# Fitting a helical minibinder to a Coriobacteriia NUDIX hydrolase

The surface covered here runs along a helix near the target's C terminus and spreads onto the neighbouring strands and loops, mixing hydrophobic side chains with polar and charged ones. The target is a NUDIX hydrolase from Coriobacteriia, possibly one domain of the full protein, and the binder is a 67-residue helical miniprotein. All structures and binding outcomes below come from computation, not from measurement.

Target sequence: ATEQAAGTSGKRTSDAVSIVPITRDGNLVLIREFRYPLNSWVVGLPAGLVEPGEDLAVAVDRELREETGYGLRTDIPEGAVELLPQAGHSSTGMSDESVQTVFAQVEKDEAAHPEHGELIEVFTLPLREVPRFLKQNPLPLGTRLQLVLEIFARNAK

Starting binder: SKEDLLKDLQSIRESFLKQQAEKLEQLKEAVKNGMDEEKAKAYLEYLIQSVKEFAEAYEELKAYFES

Predicted complex (target, then binder):
Amino acid sequence: ATEQAAGTSGKRTSDAVSIVPITRDGNLVLIREFRYPLNSWVVGLPAGLVEPGEDLAVAVDRELREETGYGLRTDIPEGAVELLPQAGHSSTGMSDESVQTVFAQVEKDEAAHPEHGELIEVFTLPLREVPRFLKQNPLPLGTRLQLVLEIFARNAK
Amino acid sequence: SKEDLLKDLQSIRESFLKQQAEKLEQLKEAVKNGMDEEKAKAYLEYLIQSVKEFAEAYEELKAYFES
């Protein structure tokens, strides 16, 4: 039987997801996106809106495929996606939208056709090369990605 | 260890805030040198949003490591 219990168990639904995607080989799947306020390309995490009524893991898989051509690993029965706890007080400001950060175990979908045009590029970064990347990268980093990379760099031992 | 990771988070926060202060100084200099007012406002709003996003991510990771 393939009856999928789609029970996310009443987990609070966020307006958006920000994804830290890691392949089996230990590579981060990242994007470069042009940002007009900076007039520059910025390295960041894949991210996107959660559709009304959409399960979070489904949204993560959809956004990954649309932005990067990767998808959630299918060989992990209970959790290619790990949610970070949300800090409620810091979600206010420029936007009232809540963002769910997740770690995702991913694999390339050879049939995927990413939908983003010339303003988004996809690349991979081996975790072992994160310290070198932080020293040598000339582009601004998205703030969530910067924090994630700094943690990986300090725990690469 | 969780304790080492939490100390790393604090150090990263301090470094991030220093970077934001430097970016703000760069913005002030650009404005003095004739940067377009609309672009300056958009960039300032971007800096403010970046601080808010960082604070949010910081608290998320801190809670994750404490759990």
């Amino acid at each position: 039987a393939t009856e999928q219990a789609a029970g996310t168990s009443g987990k609070r639904t966020s307006d958006a997801v920000s994804i830290v995607p890691i392949t089996r080989d230990g590579n981060l799947v990242l994007i470069r996106e042009f940002r007009y306020p900076l007039n520059s390309w910025v390295v960041g995490l894949p991210a996107g809106l959660v559709e009304p009524g959409e399960d979070l893991a489904v949204a993560v898989d959809r956004e990954l495929r649309e932005e990067t051509g990767y998808g959630l690993r299918t060989d992990i029965p209970e959790g290619a996606v790990e949610l970070l706890p949300q800090a409620g007080h810091s979600s206010t400001g420029m936007s009232d939208e809540s963002v769910q950060t997740v770690f995702a175990q991913v694999e390339k979908d050879e049939a995927a056709h990413p939908e983003h045009g010339e303003l988004i590029e996809v690349f991979t970064l081996p975790l072992r090369e994160v310290p070198r990347f932080l020293k040598q990268n000339p582009l601004p980093l998205g703030t969530r990605l910067q924090l994630v990379l700094e943690i990986f760099a300090r725990n690469a031992k | 260890s969780k304790e080492d990771l939490l100390k790393d988070l604090q150090s990263i926060r301090e470094s991030f805030l220093k970077q934001q202060a430097e970016k703000l100084e760069q913005l002030k200099e650009a404005v003095k040198n004739g940067m377009d007012e609309e672009k300056a406002k958009a960039y300032l709003e971007y800096l403010i949003q970046s601080v808010k996003e960082f604070a949010e991510a910081y608290e998320e990771l801190k809670a994750y490591f404490e759990s």

Each trial mutates the best design so far, the incumbent, and is compared with it. The first incumbent is the starting binder, which the model cannot place on the target with confidence.

## Helix 2 and the surface around T143

Trial 1 makes Q49D/F54M, both in binder helix 2, and is predicted to be advantageous. The binder now has a confident pose, with M54 resting against target T143 and L147, while D49 makes no lasting contact with the target. A flexible methionine may fit this spot more easily than a rigid ring, but the mutations arrive together, so neither can take the credit alone. Both are carried forward.

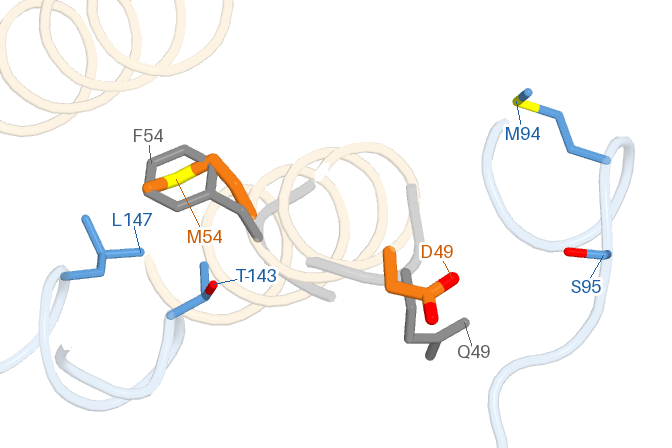
F54M and Q49D near target M94, S95, T143 and L147, with old side chains in gray, new ones in orange and target residues in blue. In every panel, a dashed line is a polar contact in that particular model; the text follows the consensus of the predictions, so the two can differ.

In trial 2, Y58L on helix 2 ranks lower. The tyrosine only grazes target L147, yet with leucine there the model no longer settles on a pose. So light a contact does not explain the result; the ring might help hold the binder's own helices together. Y58 stays.

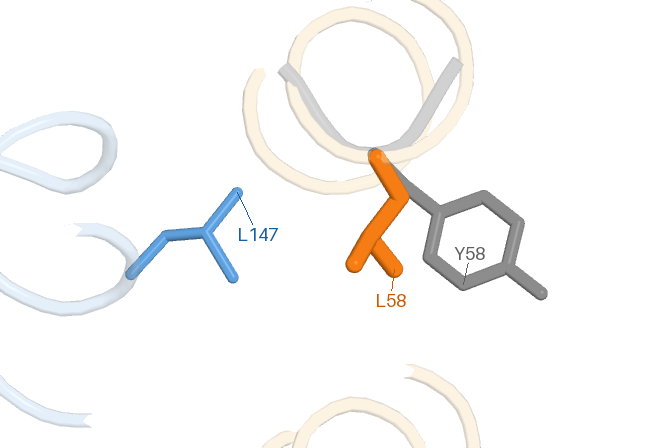
Y58L beside target L147.

Trial 3 tries E53W, and the modelled interface deteriorates sharply. In the incumbent, this helix 2 glutamate lies against target T143 and R144, hydrogen bonds to the R144 backbone and forms a salt bridge with its side chain. That is a natural place for a carboxylate, since backbone NH groups at the start of a helix are short of partners. Tryptophan offers bulk without charge, and the pose becomes uncertain.

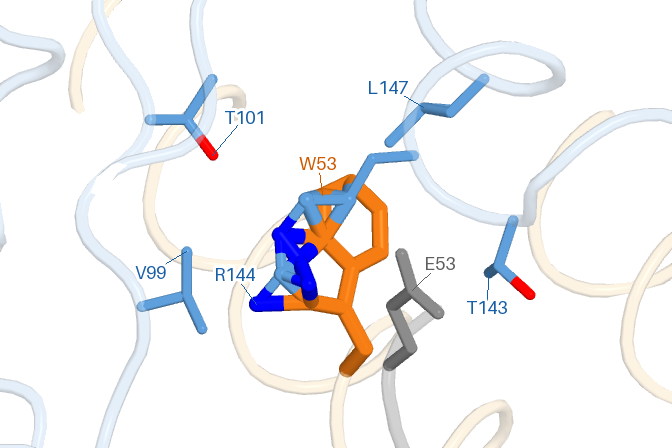
E53W among target V99, T101, T143, R144 and L147.

Trial 4, E60N, is predicted to impair binding. Further along helix 2, E60 touches target L84 and hydrogen bonds to T101 on a strand. Asparagine is both shorter and neutral, and the variant has no reliable placement. This trial alone cannot say whether length or charge matters more.

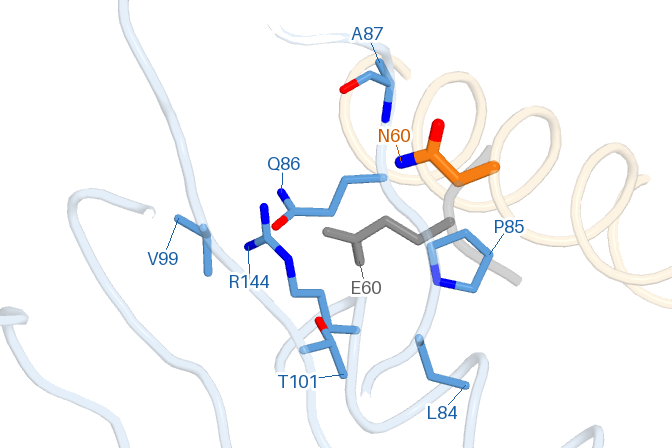
E60N with target L84, P85, Q86, A87, V99, T101 and R144.

With M54Y, trial 5 ranks below the incumbent. Methionine's fit against target T143 and L147 gives way to a complex the model is unsure of. The starting design, with phenylalanine here, was similarly unresolved, which suggests that this site suits a slim, adaptable side chain better than an aromatic one.

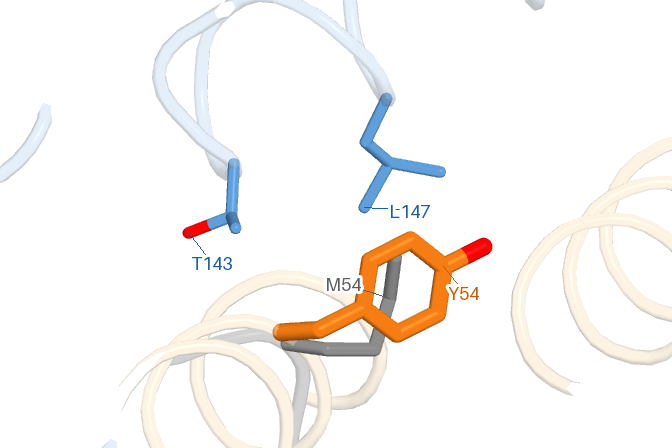
M54Y next to target T143 and L147.

## Helix 1 beside L147 and I151

Trial 6 introduces L9Q in binder helix 1 and is predicted to be severely damaging. L9 sits against target L147 and I151, and the glutamine variant cannot be placed confidently. The likely problem is that a polar amide is a poor substitute for leucine among hydrocarbon side chains, where it has little to hydrogen bond with.

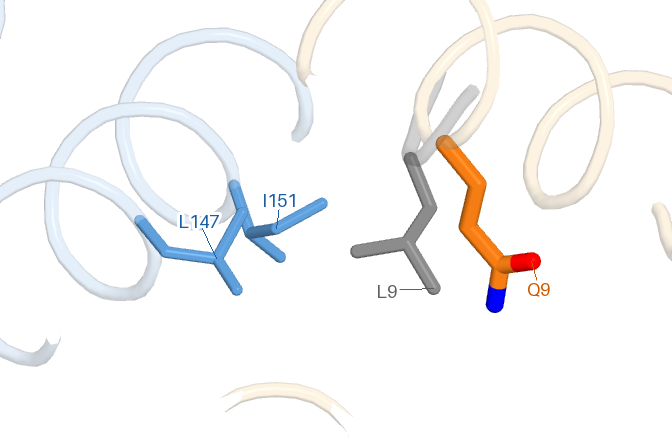
L9Q near target L147 and I151, with the variant laid onto the earlier design's pose.

K7R, in trial 7, is predicted to be tolerated, ranking about level with the incumbent. Neither lysine nor arginine at this helix 1 position keeps up any contact with the target, and the swap preserves the positive charge. With nothing gained, K7 is retained.

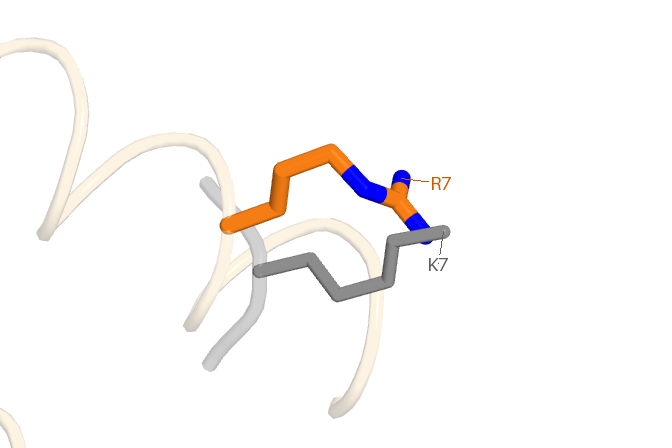
K7R, with no target residue close enough to be drawn.

## Around R144 and T101

Trial 8 combines E53T/E60F and ranks far lower. Binder E53 had been paired with target R144 and E60 with T101 and L84; after both substitutions, no dependable pose remains. Threonine is short and uncharged, and phenylalanine cannot replace a carboxylate's hydrogen bonds. Either could be harmful, and their shares cannot be separated.

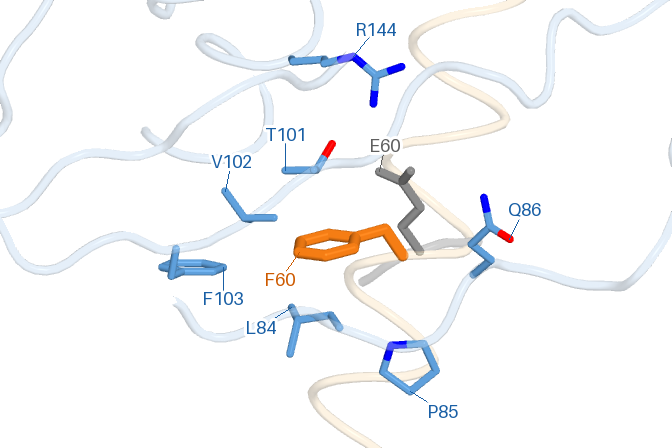
E60F, one of this trial's mutations, amid target L84, P85, Q86, T101, V102, F103 and R144.

Trial 9 makes the single change E53Q, which is predicted to impair binding. Glutamine still lies against target T143, but the packing, backbone hydrogen bond and salt bridge with R144 all disappear. Because glutamine is nearly the same size as glutamate, this is good evidence that the carboxylate itself matters. It also fits the other replacements at 53, both of which remove the charge.

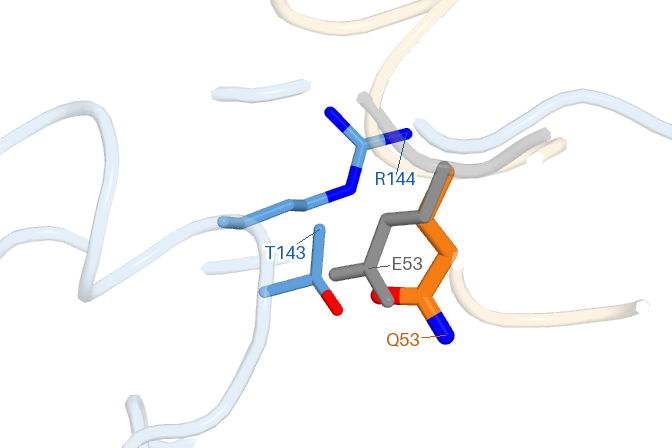
E53Q alongside target T143 and R144.

## From the L38 edge across the binding face

In trial 10, Y46W on helix 2 is predicted to improve binding. Tryptophan keeps the contact that tyrosine made with target L38, and binder A42 now settles against P37. The larger ring plausibly covers this hydrophobic edge more fully and seats that end of the helix a little differently. W46 joins the incumbent.

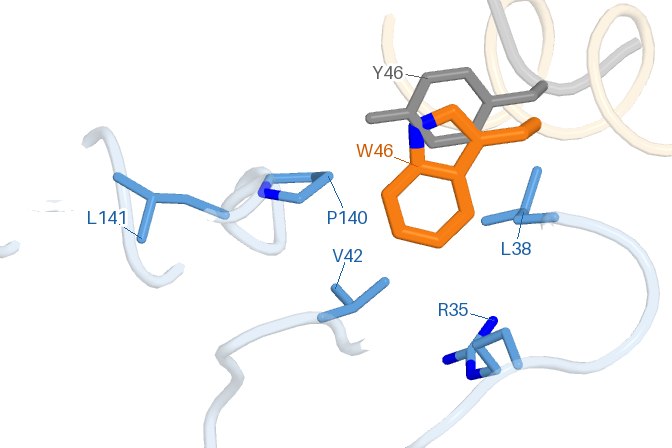
Y46W near target R35, L38, V42, P140 and L141.

For trial 11 the mutations are E56Q/E60D, and the modelled interface deteriorates. In the current incumbent, both of these helix 2 glutamates form salt bridges with target R144, and E60 also hydrogen bonds to T101. Q56 reaches R144 only through a hydrogen bond, while the shorter D60 turns to Q86 and the backbone of A87. Binder E53 loses its bond to the R144 backbone as well. Weaker pairing around the arginine is a reasonable explanation, though neither mutation is isolated here.

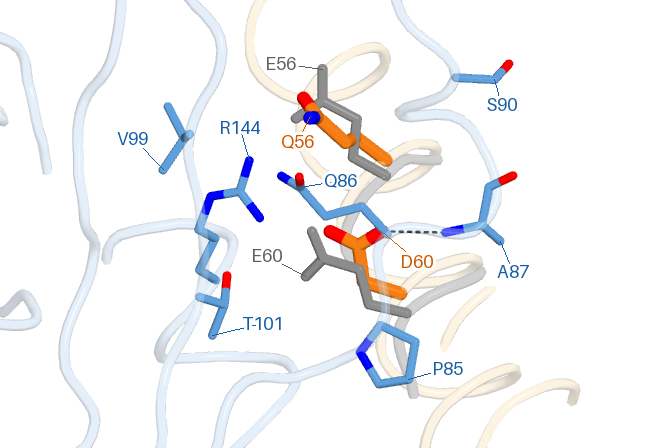
E60D and E56Q with target P85, Q86, A87, S90, V99, T101 and R144.

Trial 12, F16R/Y43Q, ranks lower. On helix 1, F16 lies against target T143 and Q146; arginine keeps Q146 and hydrogen bonds to it, but gives up T143. On helix 2, Y43 rests on target L38, which glutamine only brushes. New contacts from binder A57 to R144 and from E60 to L84 do not make up the difference. The loss of aromatic cover at one or both sites probably outweighs the added hydrogen bond.

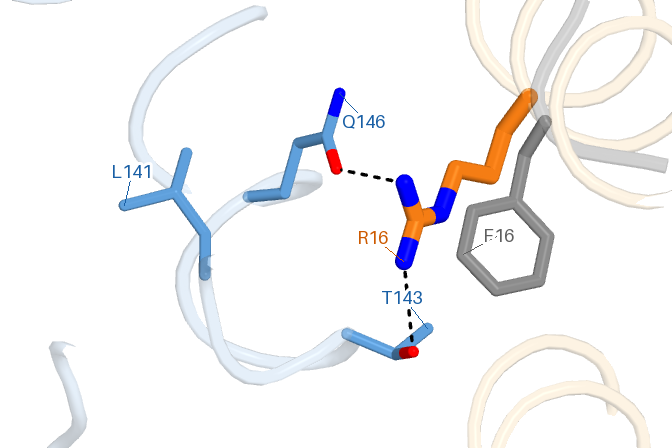
F16R, one of this trial's mutations, beside target L141, T143 and Q146.

## The surface around L84 and F103

Trial 13 brings L61F/A63L, late in helix 2, and is predicted to be strongly advantageous. L61 touches target L84 and L147; phenylalanine keeps both and extends to F103, V148 and I151, filling a hydrophobic pocket between the target's sheet and helix. L63 lies on P85, as alanine did. Binder E60 picks up L84 and a hydrogen bond to the T101 backbone, while L9 eases away from L147. The contacts point to F61 as the main contributor, but it is not tested alone. Both mutations enter the incumbent.

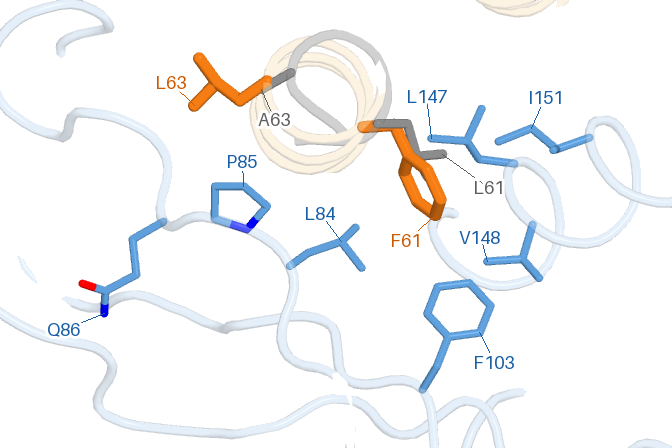
L61F and A63L among target L84, P85, Q86, F103, L147, V148 and I151.

Trial 14 pairs S50N/E60F and is predicted to impair binding greatly. On helix 2, S50 only skims target T143, and asparagine gains a hydrogen bond to it. F60 lies against L84 and T101, but forfeits glutamate's hydrogen bonds to T101 and its salt bridge with R144. Binder W46 also loses P140, and Y64 loses its packing against E82. Both variants containing F60 fare badly, which casts suspicion on the ring, although each carries a second mutation.

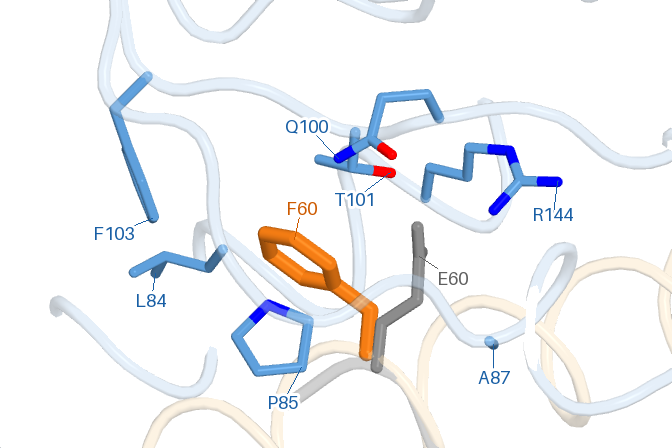
E60F, one of this trial's mutations, with target L84, P85, A87, Q100, T101, F103 and R144.

E60D by itself, in trial 15, leaves the ranking essentially unchanged. Aspartate stays against target L84 and trades the T101 and R144 interactions for a hydrogen bond to the A87 backbone. Those particular partners therefore seem replaceable. Given the results with asparagine and phenylalanine, the useful feature appears to be a carboxylate. This also hints that E56Q was the costlier part of trial 11, though the incumbent has changed since then. E60 is kept.

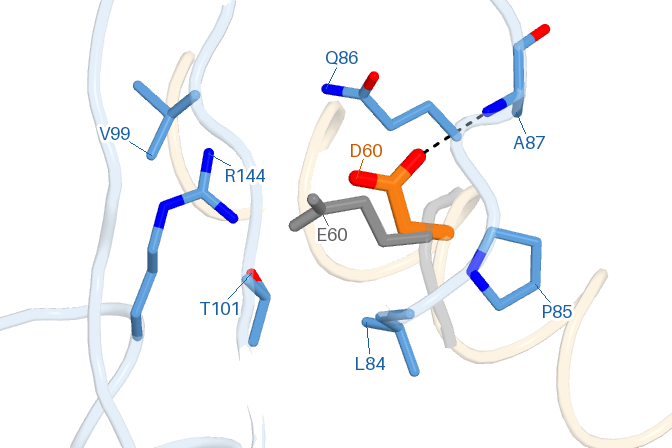
E60D near target L84, P85, Q86, A87, V99, T101 and R144.

## The borders at I151 and N39

Trial 16 tests L9F on helix 1, and it ranks much lower. In this incumbent, leucine makes only glancing contact with target L147 and I151, whereas phenylalanine presses against both. Elsewhere, binder D8 loses a backbone-mediated hydrogen bond with R154, and E60 loses L84 and the T101 backbone. New contacts form between E60 and Q86, F61 and T101, and Y64 and F103. The ring may be wedging the binder into a poorer position. Together with L9Q, this suggests that position 9 needs both hydrophobicity and modest size.

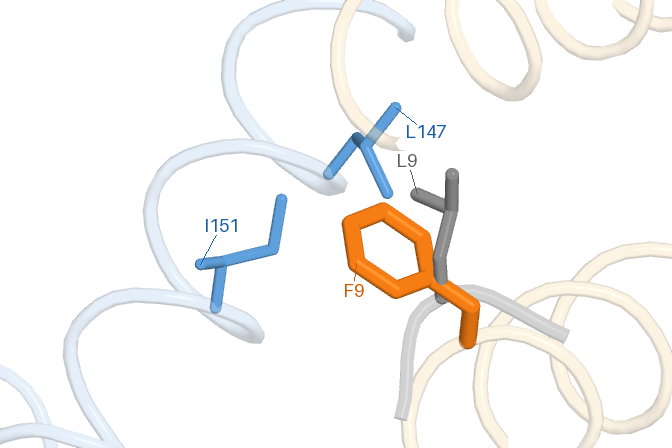
L9F against target L147 and I151.

Trial 17, K39Q on helix 2, is predicted to be tolerated, with no clear gain or loss. Lysine just reaches target N39, and glutamine lightly brushes P37, L38 and N39. Such peripheral contacts seem to count for little, and K39 remains.

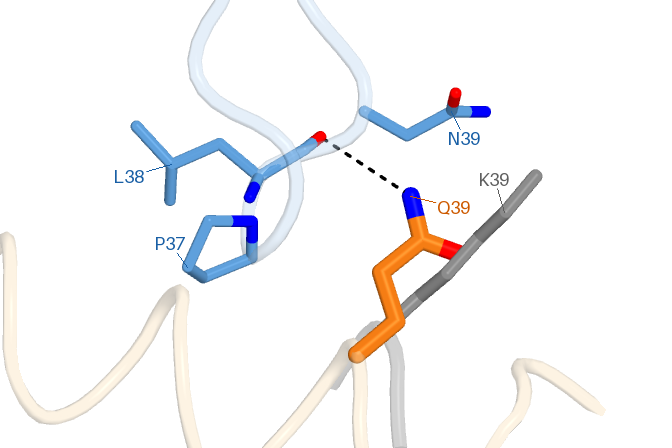
K39Q by target P37, L38 and N39.

## What this target wants from a binder

The best design overall is the incumbent from trial 13, carrying Y46W/Q49D/F54M/L61F/A63L. It ranks far above the start and has a confidently predicted interface.

Final binder: SKEDLLKDLQSIRESFLKQQAEKLEQLKEAVKNGMDEEKAKAYLEWLIDSVKEMAEAYEEFKLYFES

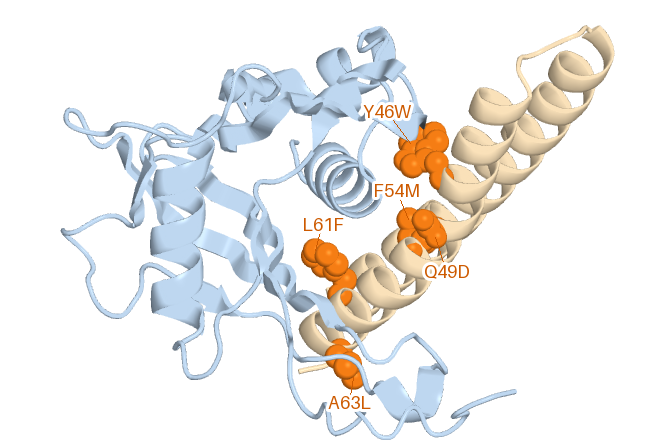
The whole final complex, with the target in pale blue, the binder in pale orange and side chains that differ from the start as orange spheres.

The predictions favor hydrophobic side chains matched to the space available. Binder F61 fills the pocket formed by target L84, F103, L147, V148 and I151, while flexible M54 fits against T143 and L147. At the edges, W46 covers L38 and P140, Y43 adds to the cover on L38, F16 lies over T143 and Q146, and L63 rests on P85.

They also favor acidic side chains around target R144. The clearest case is binder E53, which engages both its side chain and its backbone. E56 adds a salt bridge, and position 60 accepts glutamate or aspartate.

Other positions contribute in the model but are never mutated. Binder I12 lies against target L147, E150, I151 and R154; D8 and S11 bond to R154; Q19 bonds to Q146; Y64 meets E82, L84 and P85; and F65 touches I151.

The predictions argue against removing the charge at 53 or 60, placing an aromatic ring at 54, shrinking Y58 to leucine, or replacing L9 with something polar or bulkier. Conservative or polar swaps at peripheral positions 7 and 39 make little difference. Extra contacts are favored only when they leave the surrounding fit and charge pairing largely intact.